Target, an isochorismatase from Pseudoalteromonas (possibly a single domain): MSKLNETEIKKQLSDLMPFHQGEIHDSDNLIALGLDSMSILKLLNQWRSRGADVSFSALVEEPTLAAWKNKLLS

Starting antibody Fv: VH: EVHLQQSGPELVKPGASVKMSCKTSGYTFTYYVMHWMKQSHGKSLEWIGGILPLYGATTYNQKFKVRATLTVGRSSSTAYMDLRSLTSEDSAVYYCVRLDYEDPEDGDVWGAGTTVTVSS VL: DIVLTQSPGSLTVSLGQRATISCRASESVDFYGLNYLHWYQQKPGQSPKLLIYRASNLSFGIPARFNGSGSGTDFALTINPVEADDVATYFCQQSLQSTLTFGGGTKLEIK

Modelled complex:
Amino acid sequence: MSKLNETEIKKQLSDLMPFHQGEIHDSDNLIALGLDSMSILKLLNQWRSRGADVSFSALVEEPTLAAWKNKLLS
Amino acid sequence: EVHLQQSGPELVKPGASVKMSCKTSGYTFTYYVMHWMKQSHGKSLEWIGGILPLYGATTYNQKFKVRATLTVGRSSSTAYMDLRSLTSEDSAVYYCVRLDYEDPEDGDVWGAGTTVTVSS
Amino acid sequence: DIVLTQSPGSLTVSLGQRATISCRASESVDFYGLNYLHWYQQKPGQSPKLLIYRASNLSFGIPARFNGSGSGTDFALTINPVEADDVATYFCQQSLQSTLTFGGGTKLEIK
Repeated sequence: MSKLNETEIKKQLSDLMPFHQGEIHDSDNLIALGLDSMSILKLLNQWRSRGADVSFSALVEEPTLAAWKNKLLS
Repeated sequence: EVHLQQSGPELVKPGASVKMSCKTSGYTFTYYVMHWMKQSHGKSLEWIGGILPLYGATTYNQKFKVRATLTVGRSSSTAYMDLRSLTSEDSAVYYCVRLDYEDPEDGDVWGAGTTVTVSS
Repeated sequence: DIVLTQSPGSLTVSLGQRATISCRASESVDFYGLNYLHWYQQKPGQSPKLLIYRASNLSFGIPARFNGSGSGTDFALTINPVEADDVATYFCQQSLQSTLTFGGGTKLEIK
């Protein structure tokens, strides 16, 4: 059973932000980089299907890779 | 429980604007996207756009982007849609919707709709 | 935009029979193994009601006689057995893309 990891999270984010170029940094505001709310919901659904226990409100409250890694990978 | 209270019907002339409201209760308004849908009589639904109240972040259907503006009043937990330059093709029922793909146990929550009639 | 084509446009069945409604998407609605195709029921004068989310999951309070199936571009809603309360129009809807789109609808009638 493969656990979710940072490389996979970054790939999923990149797939949903086709106009963003370059690396996604831990402190970047993902909404400001172009990740829309429906994309966040798709990520949340996929992550929950793999056992993650995180809410939509938790993700949008702190929309950074750092915050999301803490909620997903701990 | 979650409730979406939409403003009453509008009868307007071509070229006018309408601003309709959707007052929410029973959930944390700022954390969930509010969507707006159009349904002409006897037809399917068209998505107009969505707004995340926490940041005011909007996504619009390109078809409506020039004429529709989504806003929120966070302190009143109310979403608004302003639709401009109305024609007879805008005569429809307009719904506000909280789509809840996050929590399937609650399902979607739909307002009862605001009927807009554009007559010359 | 993803175009959803429903068939048939209308369907007449006897009580207790099986009804099947199809929805075809112009491009896949899959995201990492989840299919973002949903089914709604709408009775005259009412708001739409979610029946099935992500292809095959029953929404809260929806009876098990409603069943969703399919993946990728081809989906179906099956109602078995059809009951009088099922007279309505049924829509598929996709949320894979930010621009949400709906199928044209299928009216279910009972003879």

The site is mostly helical. The heavy chain faces target Ile31, Met38, Leu41, Arg48 and the stretch from Phe56 to Pro63. The light chain faces target Gln12, Leu16 and the helix bearing Lys42, Leu43, Asn45 and Gln46.

Numbering runs sequentially along each chain, without an antibody numbering scheme. Each variant is built on the baseline, the best design so far. However believable they look, all structures and binding outcomes here are computed, not measured.

## Variant 1

Problem: Light-chain Tyr32 touches target Gln12, Asp15 and Gln46, while light-chain Leu34 meets target Asn45 and light-chain Tyr36 meets target Lys42. What do light-chain Y32L, L34Y and Y36D do?

Solution: The variant ranks far worse and cannot be placed reliably on the target. Losing both tyrosines' hydrogen bonds may contribute.

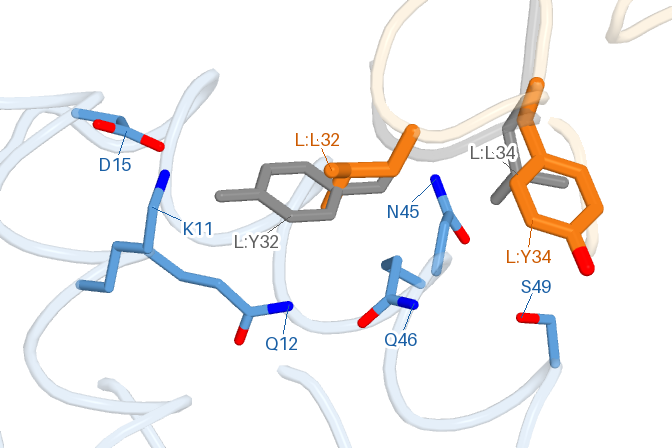
Light-chain L34Y and Y32L are overlaid on the earlier pose near target Gln12, Asp15, Asn45 and Gln46, with old side chains gray, new ones orange and target residues blue. Here and below, any dashes link polar atoms that lie close in one sampled model; only those that persist from model to model count as bonds in the text.

## Variant 2

Problem: Heavy-chain Y31R, L54A and Y101W alter contacts with target Ser57 and Glu61, Val60, and Met38 and Leu41, respectively. How does the complex respond?

Solution: The modelled interaction gets much weaker, and no dependable pose emerges. Alanine may leave a gap or tryptophan may crowd the helix, but their effects cannot be separated from arginine's.

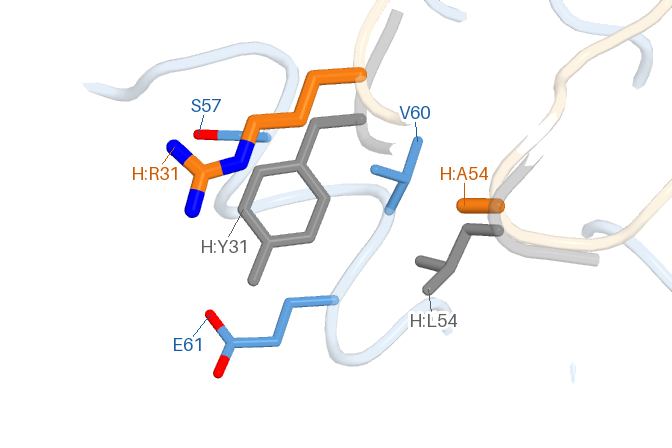
Heavy-chain Y31R and L54A appear with target Ser57, Val60 and Glu61.

## Variant 3

Problem: Heavy-chain Tyr31 hydrogen-bonds to target Glu61, heavy-chain Tyr55 lies against target Ile31 and Pro63, and light-chain Ser98 bonds to target Asp36. What follows from heavy-chain Y31D and Y55R with light-chain S98G?

Solution: This is expected to be a far weaker binder, with an uncertain pose. Target Glu61 may repel aspartate, and arginine may replace the ring's nonpolar packing poorly.

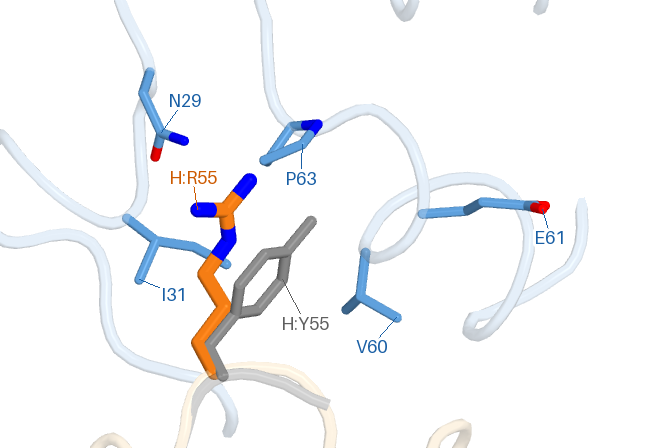
Heavy-chain Y55R is overlaid on the earlier pose near target Ile31, Val60 and Pro63.

## Variant 4

Problem: Heavy-chain Tyr101 rests on target Met38 and Leu41, while heavy-chain Gly107 has no lasting contact. How do heavy-chain Y101L and G107I fare?

Solution: The ranking hardly moves, so the baseline stays. The leucine only grazes target Leu41 and Asn45, and the isoleucine makes no steady contact. The tyrosine ring appears dispensable.

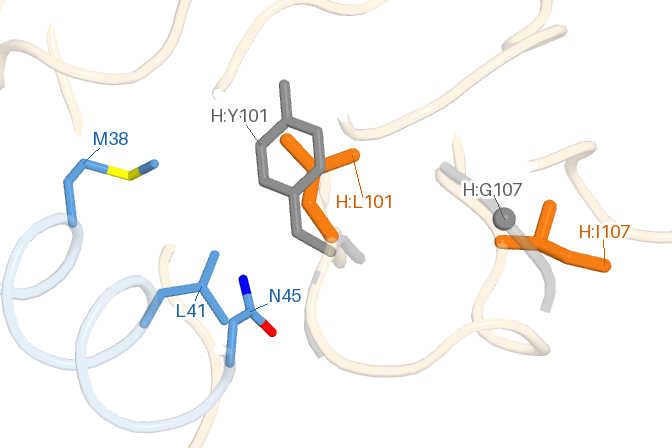
Heavy-chain Y101L and G107I are shown with target Met38, Leu41 and Asn45.

## Variant 5

Problem: Besides packing, heavy-chain Tyr55 hydrogen-bonds to the target backbone at Val60 and Glu61. Heavy-chain Tyr101 covers target Met38 and Leu41. What about heavy-chain Y55W and Y101E?

Solution: The pair is predicted to stabilize the complex and enters the baseline. Tryptophan keeps target Ile31, Pro63 and the Val60 bond, while glutamate leans on target Leu41. Target Asn45 switches its hydrogen bond from light-chain Arg54 to light-chain Tyr36, and light-chain Tyr32 releases target Asp15. The broader ring may cover the nonpolar patch better, though neither substitution is tested alone.

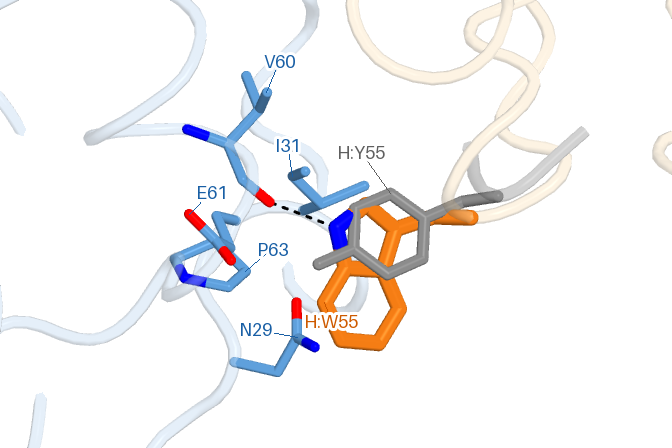
Heavy-chain Y55W is drawn with target Ile31, Val60, Glu61 and Pro63.

## Variant 6

Problem: Heavy-chain Glu102 contacts target Ser55 and Phe56, and light-chain Leu34 touches target Asn45. What comes of heavy-chain E102D with light-chain L34F?

Solution: Predicted binding is about the same, and neither is kept. Aspartate preserves the bond to target Phe56's backbone, and its own backbone bonds to target Arg48. Phenylalanine also reaches target Gln46 and Ser49, without evident benefit.

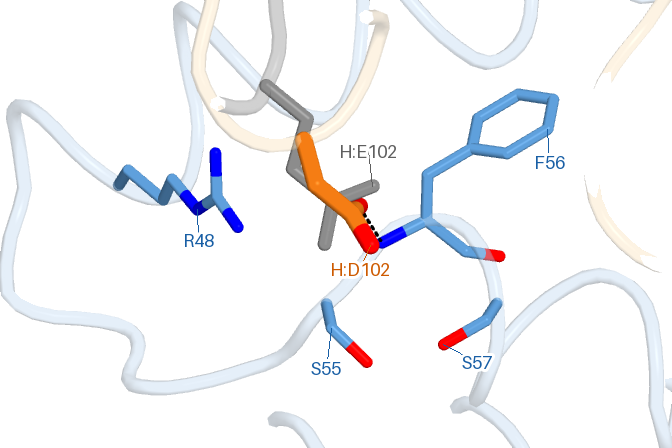
Heavy-chain E102D appears with target Arg48, Ser55, Phe56 and Ser57.

## Variant 7

Problem: Heavy-chain Tyr31 touches target Ser57 and Glu61, and heavy-chain Leu52 sits against target Val60. Where do heavy-chain Y31D and L52R rank?

Solution: They rank worse. Aspartate makes no steady contact, arginine lies against target Phe56, and heavy-chain Trp55 loses target Pro63 and its Val60 bond. New light-chain hydrogen bonds apparently cannot offset this looser packing.

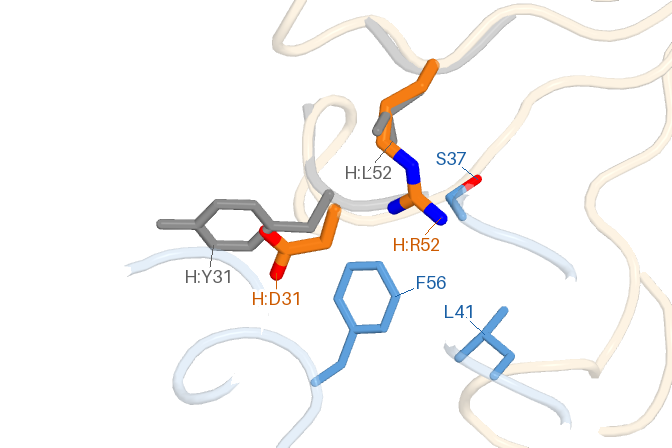
Heavy-chain L52R and Y31D appear with target Ser37, Leu41 and Phe56, the old binder overlaid on the new pose.

## Variant 8

Problem: Heavy-chain Val33 brushes target Ser37 and Phe56, and heavy-chain Trp55 covers target Ile31 and Pro63. What is the effect of heavy-chain V33T and W55Y?

Solution: The variant ranks level with the baseline, which stays. Threonine hydrogen-bonds to target Ser37, and tyrosine regains the backbone bond to target Glu61. Losses may balance these gains: heavy-chain Tyr31 drops its bond to target Glu61, and heavy-chain Glu101 leaves target Leu41.

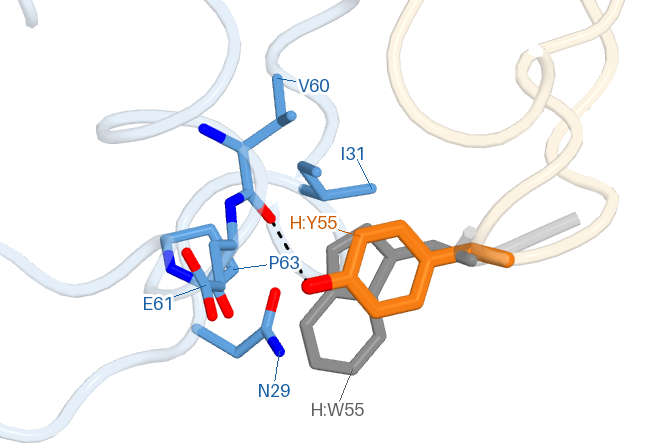
Heavy-chain W55Y is shown with target Ile31, Val60, Glu61 and Pro63.

## Variant 9

Problem: Heavy-chain Y31L, L54F and T59S change residues that respectively bond to target Glu61, pack against target Val60 and graze target Asp36. What happens?

Solution: The modelled interaction is essentially unchanged, and nothing is adopted. Leucine packs against target Ser57, Val60 and Glu61, perhaps compensating for the lost hydrogen bond. Phenylalanine and serine make little or no contact.

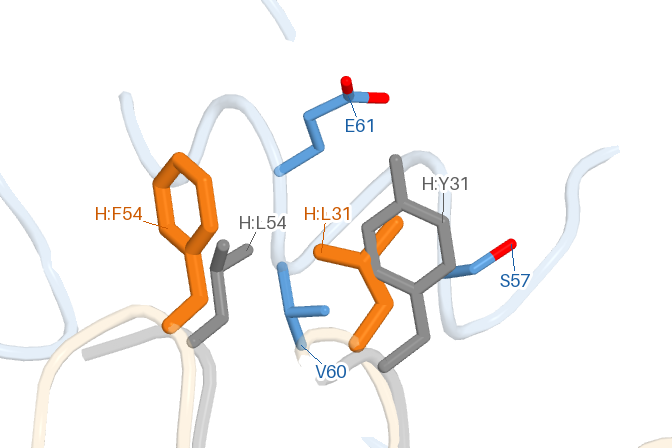
Heavy-chain Y31L and L54F appear with target Ser57, Val60 and Glu61.

## Variant 10

Problem: Light-chain Tyr32 touches target Gln12 and Gln46, light-chain Ser95 skims target Met38 and Lys42, and light-chain Leu96 bonds to that lysine through its backbone. How do light-chain Y32F, S95H and L96V compare?

Solution: They rank about the same and are set aside. Phenylalanine retains target Gln46, histidine meets target Met38, and valine keeps the backbone bond. The tyrosine hydroxyl seems unnecessary here.

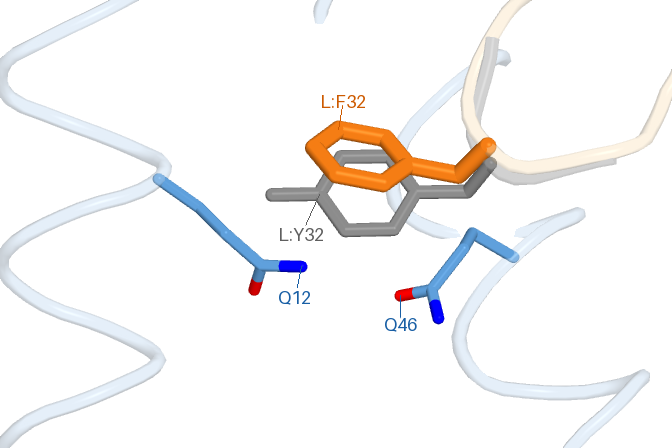
Light-chain Y32F is drawn with target Gln12 and Gln46.

## Variant 11

Problem: Heavy-chain Ala57 grazes target Ile31, heavy-chain Glu102 bonds to target Phe56's backbone, and light-chain Phe31 spans target Leu16, Lys42 and Leu43. What do heavy-chain A57F and E102Q with light-chain F31I yield?

Solution: The result is expected to be a weaker binder. The new phenylalanine packs against target Ile31, but glutamine loses the Phe56 bond and isoleucine reaches only target Lys42. Either loss could explain the decline.

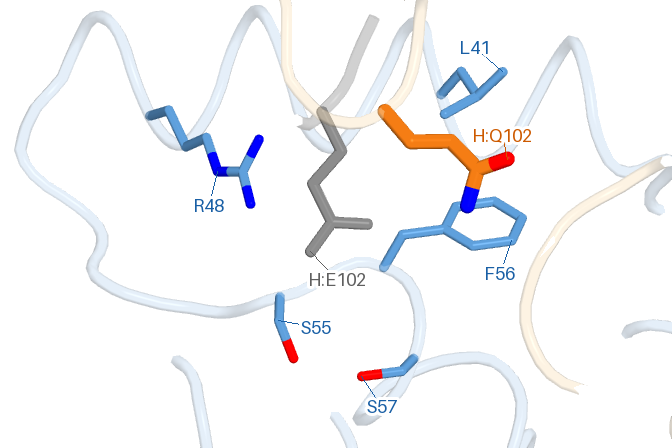
Heavy-chain E102Q appears with target Leu41, Arg48 and Phe56.

## Variant 12

Problem: Heavy-chain W55L changes the ring on target Ile31 and Pro63. Light-chain F31S and Y32N change those on target Leu16, Lys42 and Leu43, and on Gln12 and Gln46. What is predicted?

Solution: The set is predicted to destabilize the complex greatly, leaving no trustworthy pose. Removing three aromatic side chains probably sacrifices too much packing.

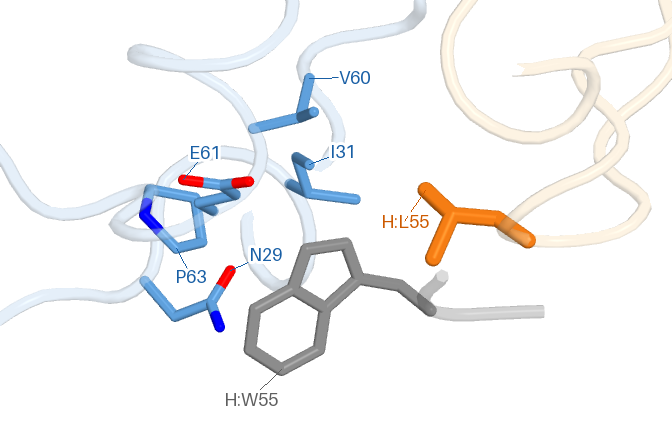
Heavy-chain W55L is shown with target Ile31, Val60 and Pro63.

## Variant 13

Problem: Heavy-chain W55Y and E102V alter contacts around target Pro63 and Phe56, respectively, and light-chain L34I alters one with target Asn45. How does the combination rank?

Solution: It ranks worse. Tyrosine and isoleucine maintain the packing, but valine's side chain cannot hydrogen-bond to target Phe56's backbone. Since variant 8 tolerates the tyrosine, valine is a likelier cause.

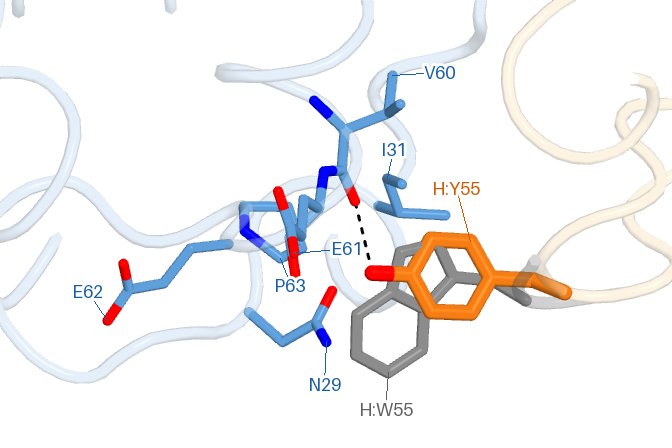
Heavy-chain W55Y appears with target Ile31, Val60, Glu61 and Pro63.

## Variant 14

Problem: Light-chain Leu96 holds target Lys42 through a backbone hydrogen bond, while heavy-chain Glu105 and light-chain Thr99 lack steady contacts. What follows from heavy-chain E105G with light-chain L96D and T99P?

Solution: The modelled interaction gets stronger, and all three join the baseline. Aspartate keeps the backbone bond and adds a salt bridge to target Lys42, although light-chain Ser98 loses its bond to target Asp36. Charge pairing is the likely reason, but glycine and proline, still without steady contacts, may reshape their loops.

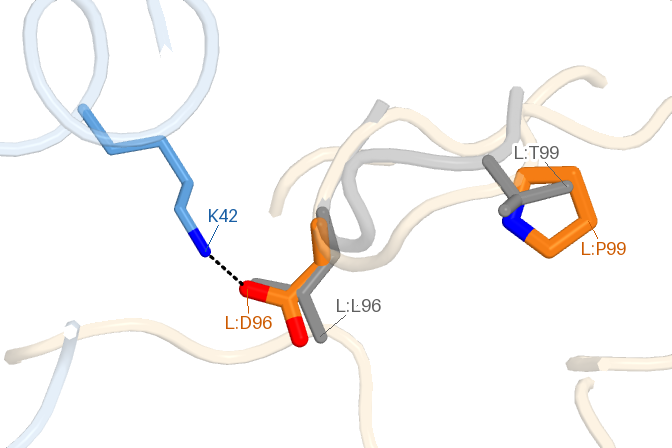
Light-chain L96D and T99P are drawn with target Lys42.

## Variant 15

Problem: Light-chain Phe31 covers target Leu16, Lys42 and Leu43, and light-chain Tyr32 touches target Gln12 and Gln46. What do light-chain F31L and Y32R do?

Solution: The variant ranks far worse. Arginine forms a salt bridge with target Asp15, but leucine misses both target leucines, and light-chain Asp96 loses its salt bridge. The new charge pair apparently cannot replace what the rings support.

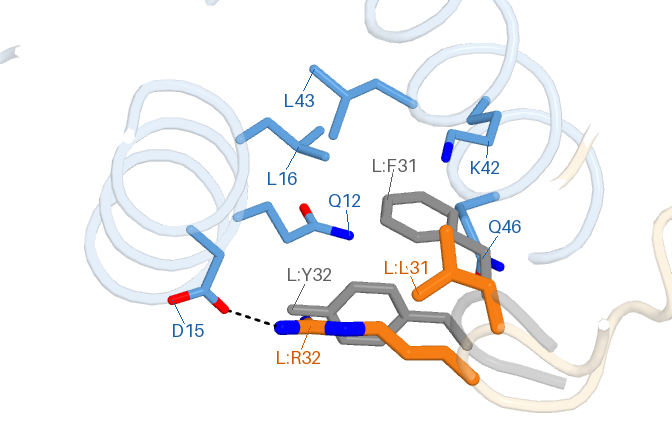
Light-chain F31L and Y32R appear with target Asp15, Leu16, Lys42, Leu43 and Gln46.

## Variant 16

Problem: Heavy-chain Val33 grazes target Ser37, heavy-chain Glu102 now engages target Leu44, Arg48 and Phe56, and light-chain Leu34 touches target Asn45 and Gln46. How do heavy-chain V33T and E102D with light-chain L34F fare?

Solution: This is expected to be a stronger binder and becomes the baseline. Threonine bonds to target Ser37, and phenylalanine rests on target Asn45 and Ser49. Aspartate keeps the salt bridge to target Arg48 and the bond to Phe56's backbone, adding bonds to target Ser57. The shorter acid may fit this polar site more closely. These substitutions bring no gain in variants 6 and 8, so their combination or the changed baseline probably matters.

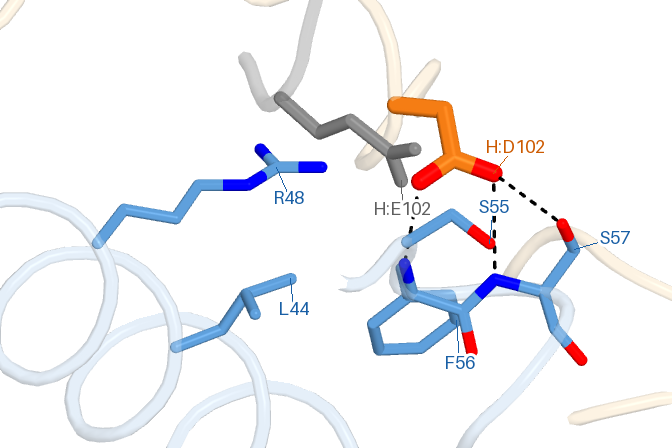
Heavy-chain E102D is shown with target Arg48, Ser55, Phe56 and Ser57.

## Variant 17

Problem: Light-chain Phe31 lies across target Leu16, Lys42 and Leu43, while light-chain Tyr36 touches that lysine and bonds to target Asn45. What results from light-chain F31P and Y36K?

Solution: The modelled interaction becomes far weaker. Proline makes no lasting contact, the new lysine only skims target Asn45, and light-chain Asp96 releases target Lys42. Lost packing and repulsion between the lysines are plausible causes.

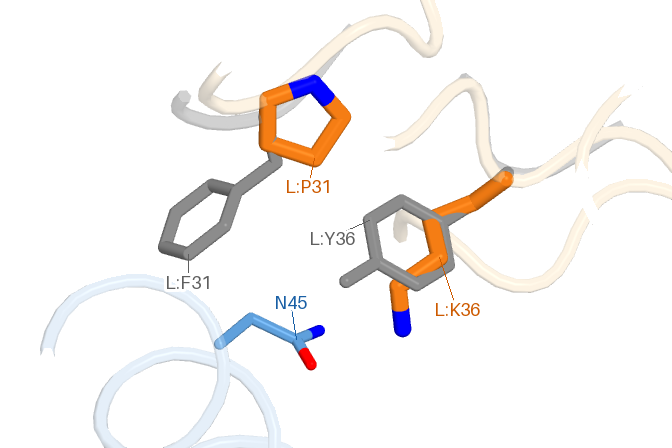
Light-chain F31P and Y36K appear with target Asn45, the old binder overlaid on the new pose.

## Variant 18

Problem: Heavy-chain W55L changes contacts with target Ile31, Val60 and Pro63. Light-chain Y32S and Y36D change those with target Gln46, and with Lys42 and Asn45. How does the complex respond?

Solution: The substitutions are predicted to destabilize it severely. Leucine retains only target Ile31, serine still meets target Gln46, and aspartate scarcely reaches target Lys42 and Asn45. The smaller side chains probably leave the interface underfilled.

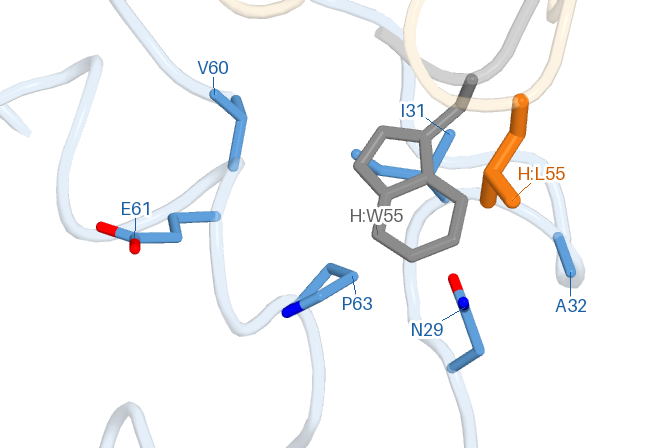
Heavy-chain W55L is drawn with target Ile31, Val60 and Pro63.

## What the target wants

Variant 16 is the best design overall and ranks far better than the start. It carries heavy-chain V33T, Y55W, Y101E, E102D and E105G, with light-chain L34F, L96D and T99P.

Its sequence: VH: EVHLQQSGPELVKPGASVKMSCKTSGYTFTYYTMHWMKQSHGKSLEWIGGILPLWGATTYNQKFKVRATLTVGRSSSTAYMDLRSLTSEDSAVYYCVRLDEDDPGDGDVWGAGTTVTVSS VL: DIVLTQSPGSLTVSLGQRATISCRASESVDFYGFNYLHWYQQKPGQSPKLLIYRASNLSFGIPARFNGSGSGTDFALTINPVEADDVATYFCQQSDQSPLTFGGGTKLEIK

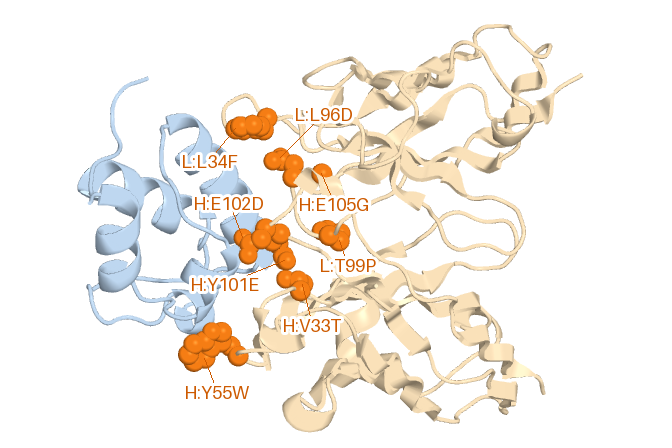
The whole final complex shows the target in pale blue, the binder in pale orange and the side chains that differ from the start as orange spheres.

The predictions favor aromatic packing at both ends of the site: tryptophan or tyrosine at heavy-chain 55 against target Ile31 and Pro63, and light-chain Phe31 against target Leu16, Lys42 and Leu43. They also favor keeping a ring at light-chain 32 beside target Gln46, and light-chain Tyr36 beside target Lys42 and Asn45.

Short acids appear to suit the target's positive charges, with light-chain Asp96 at target Lys42 and heavy-chain Asp102 between target Arg48 and the Phe56–Ser57 backbone. Heavy-chain Thr33 and light-chain Phe34 belong to the best combination, while heavy-chain 101 tolerates varied side chains.

The predictions disfavor replacing the key rings with nonaromatic residues, removing the acid at heavy-chain 102, or placing charges at heavy-chain 31 and 52. Because every variant combines substitutions, each of these preferences remains an inference.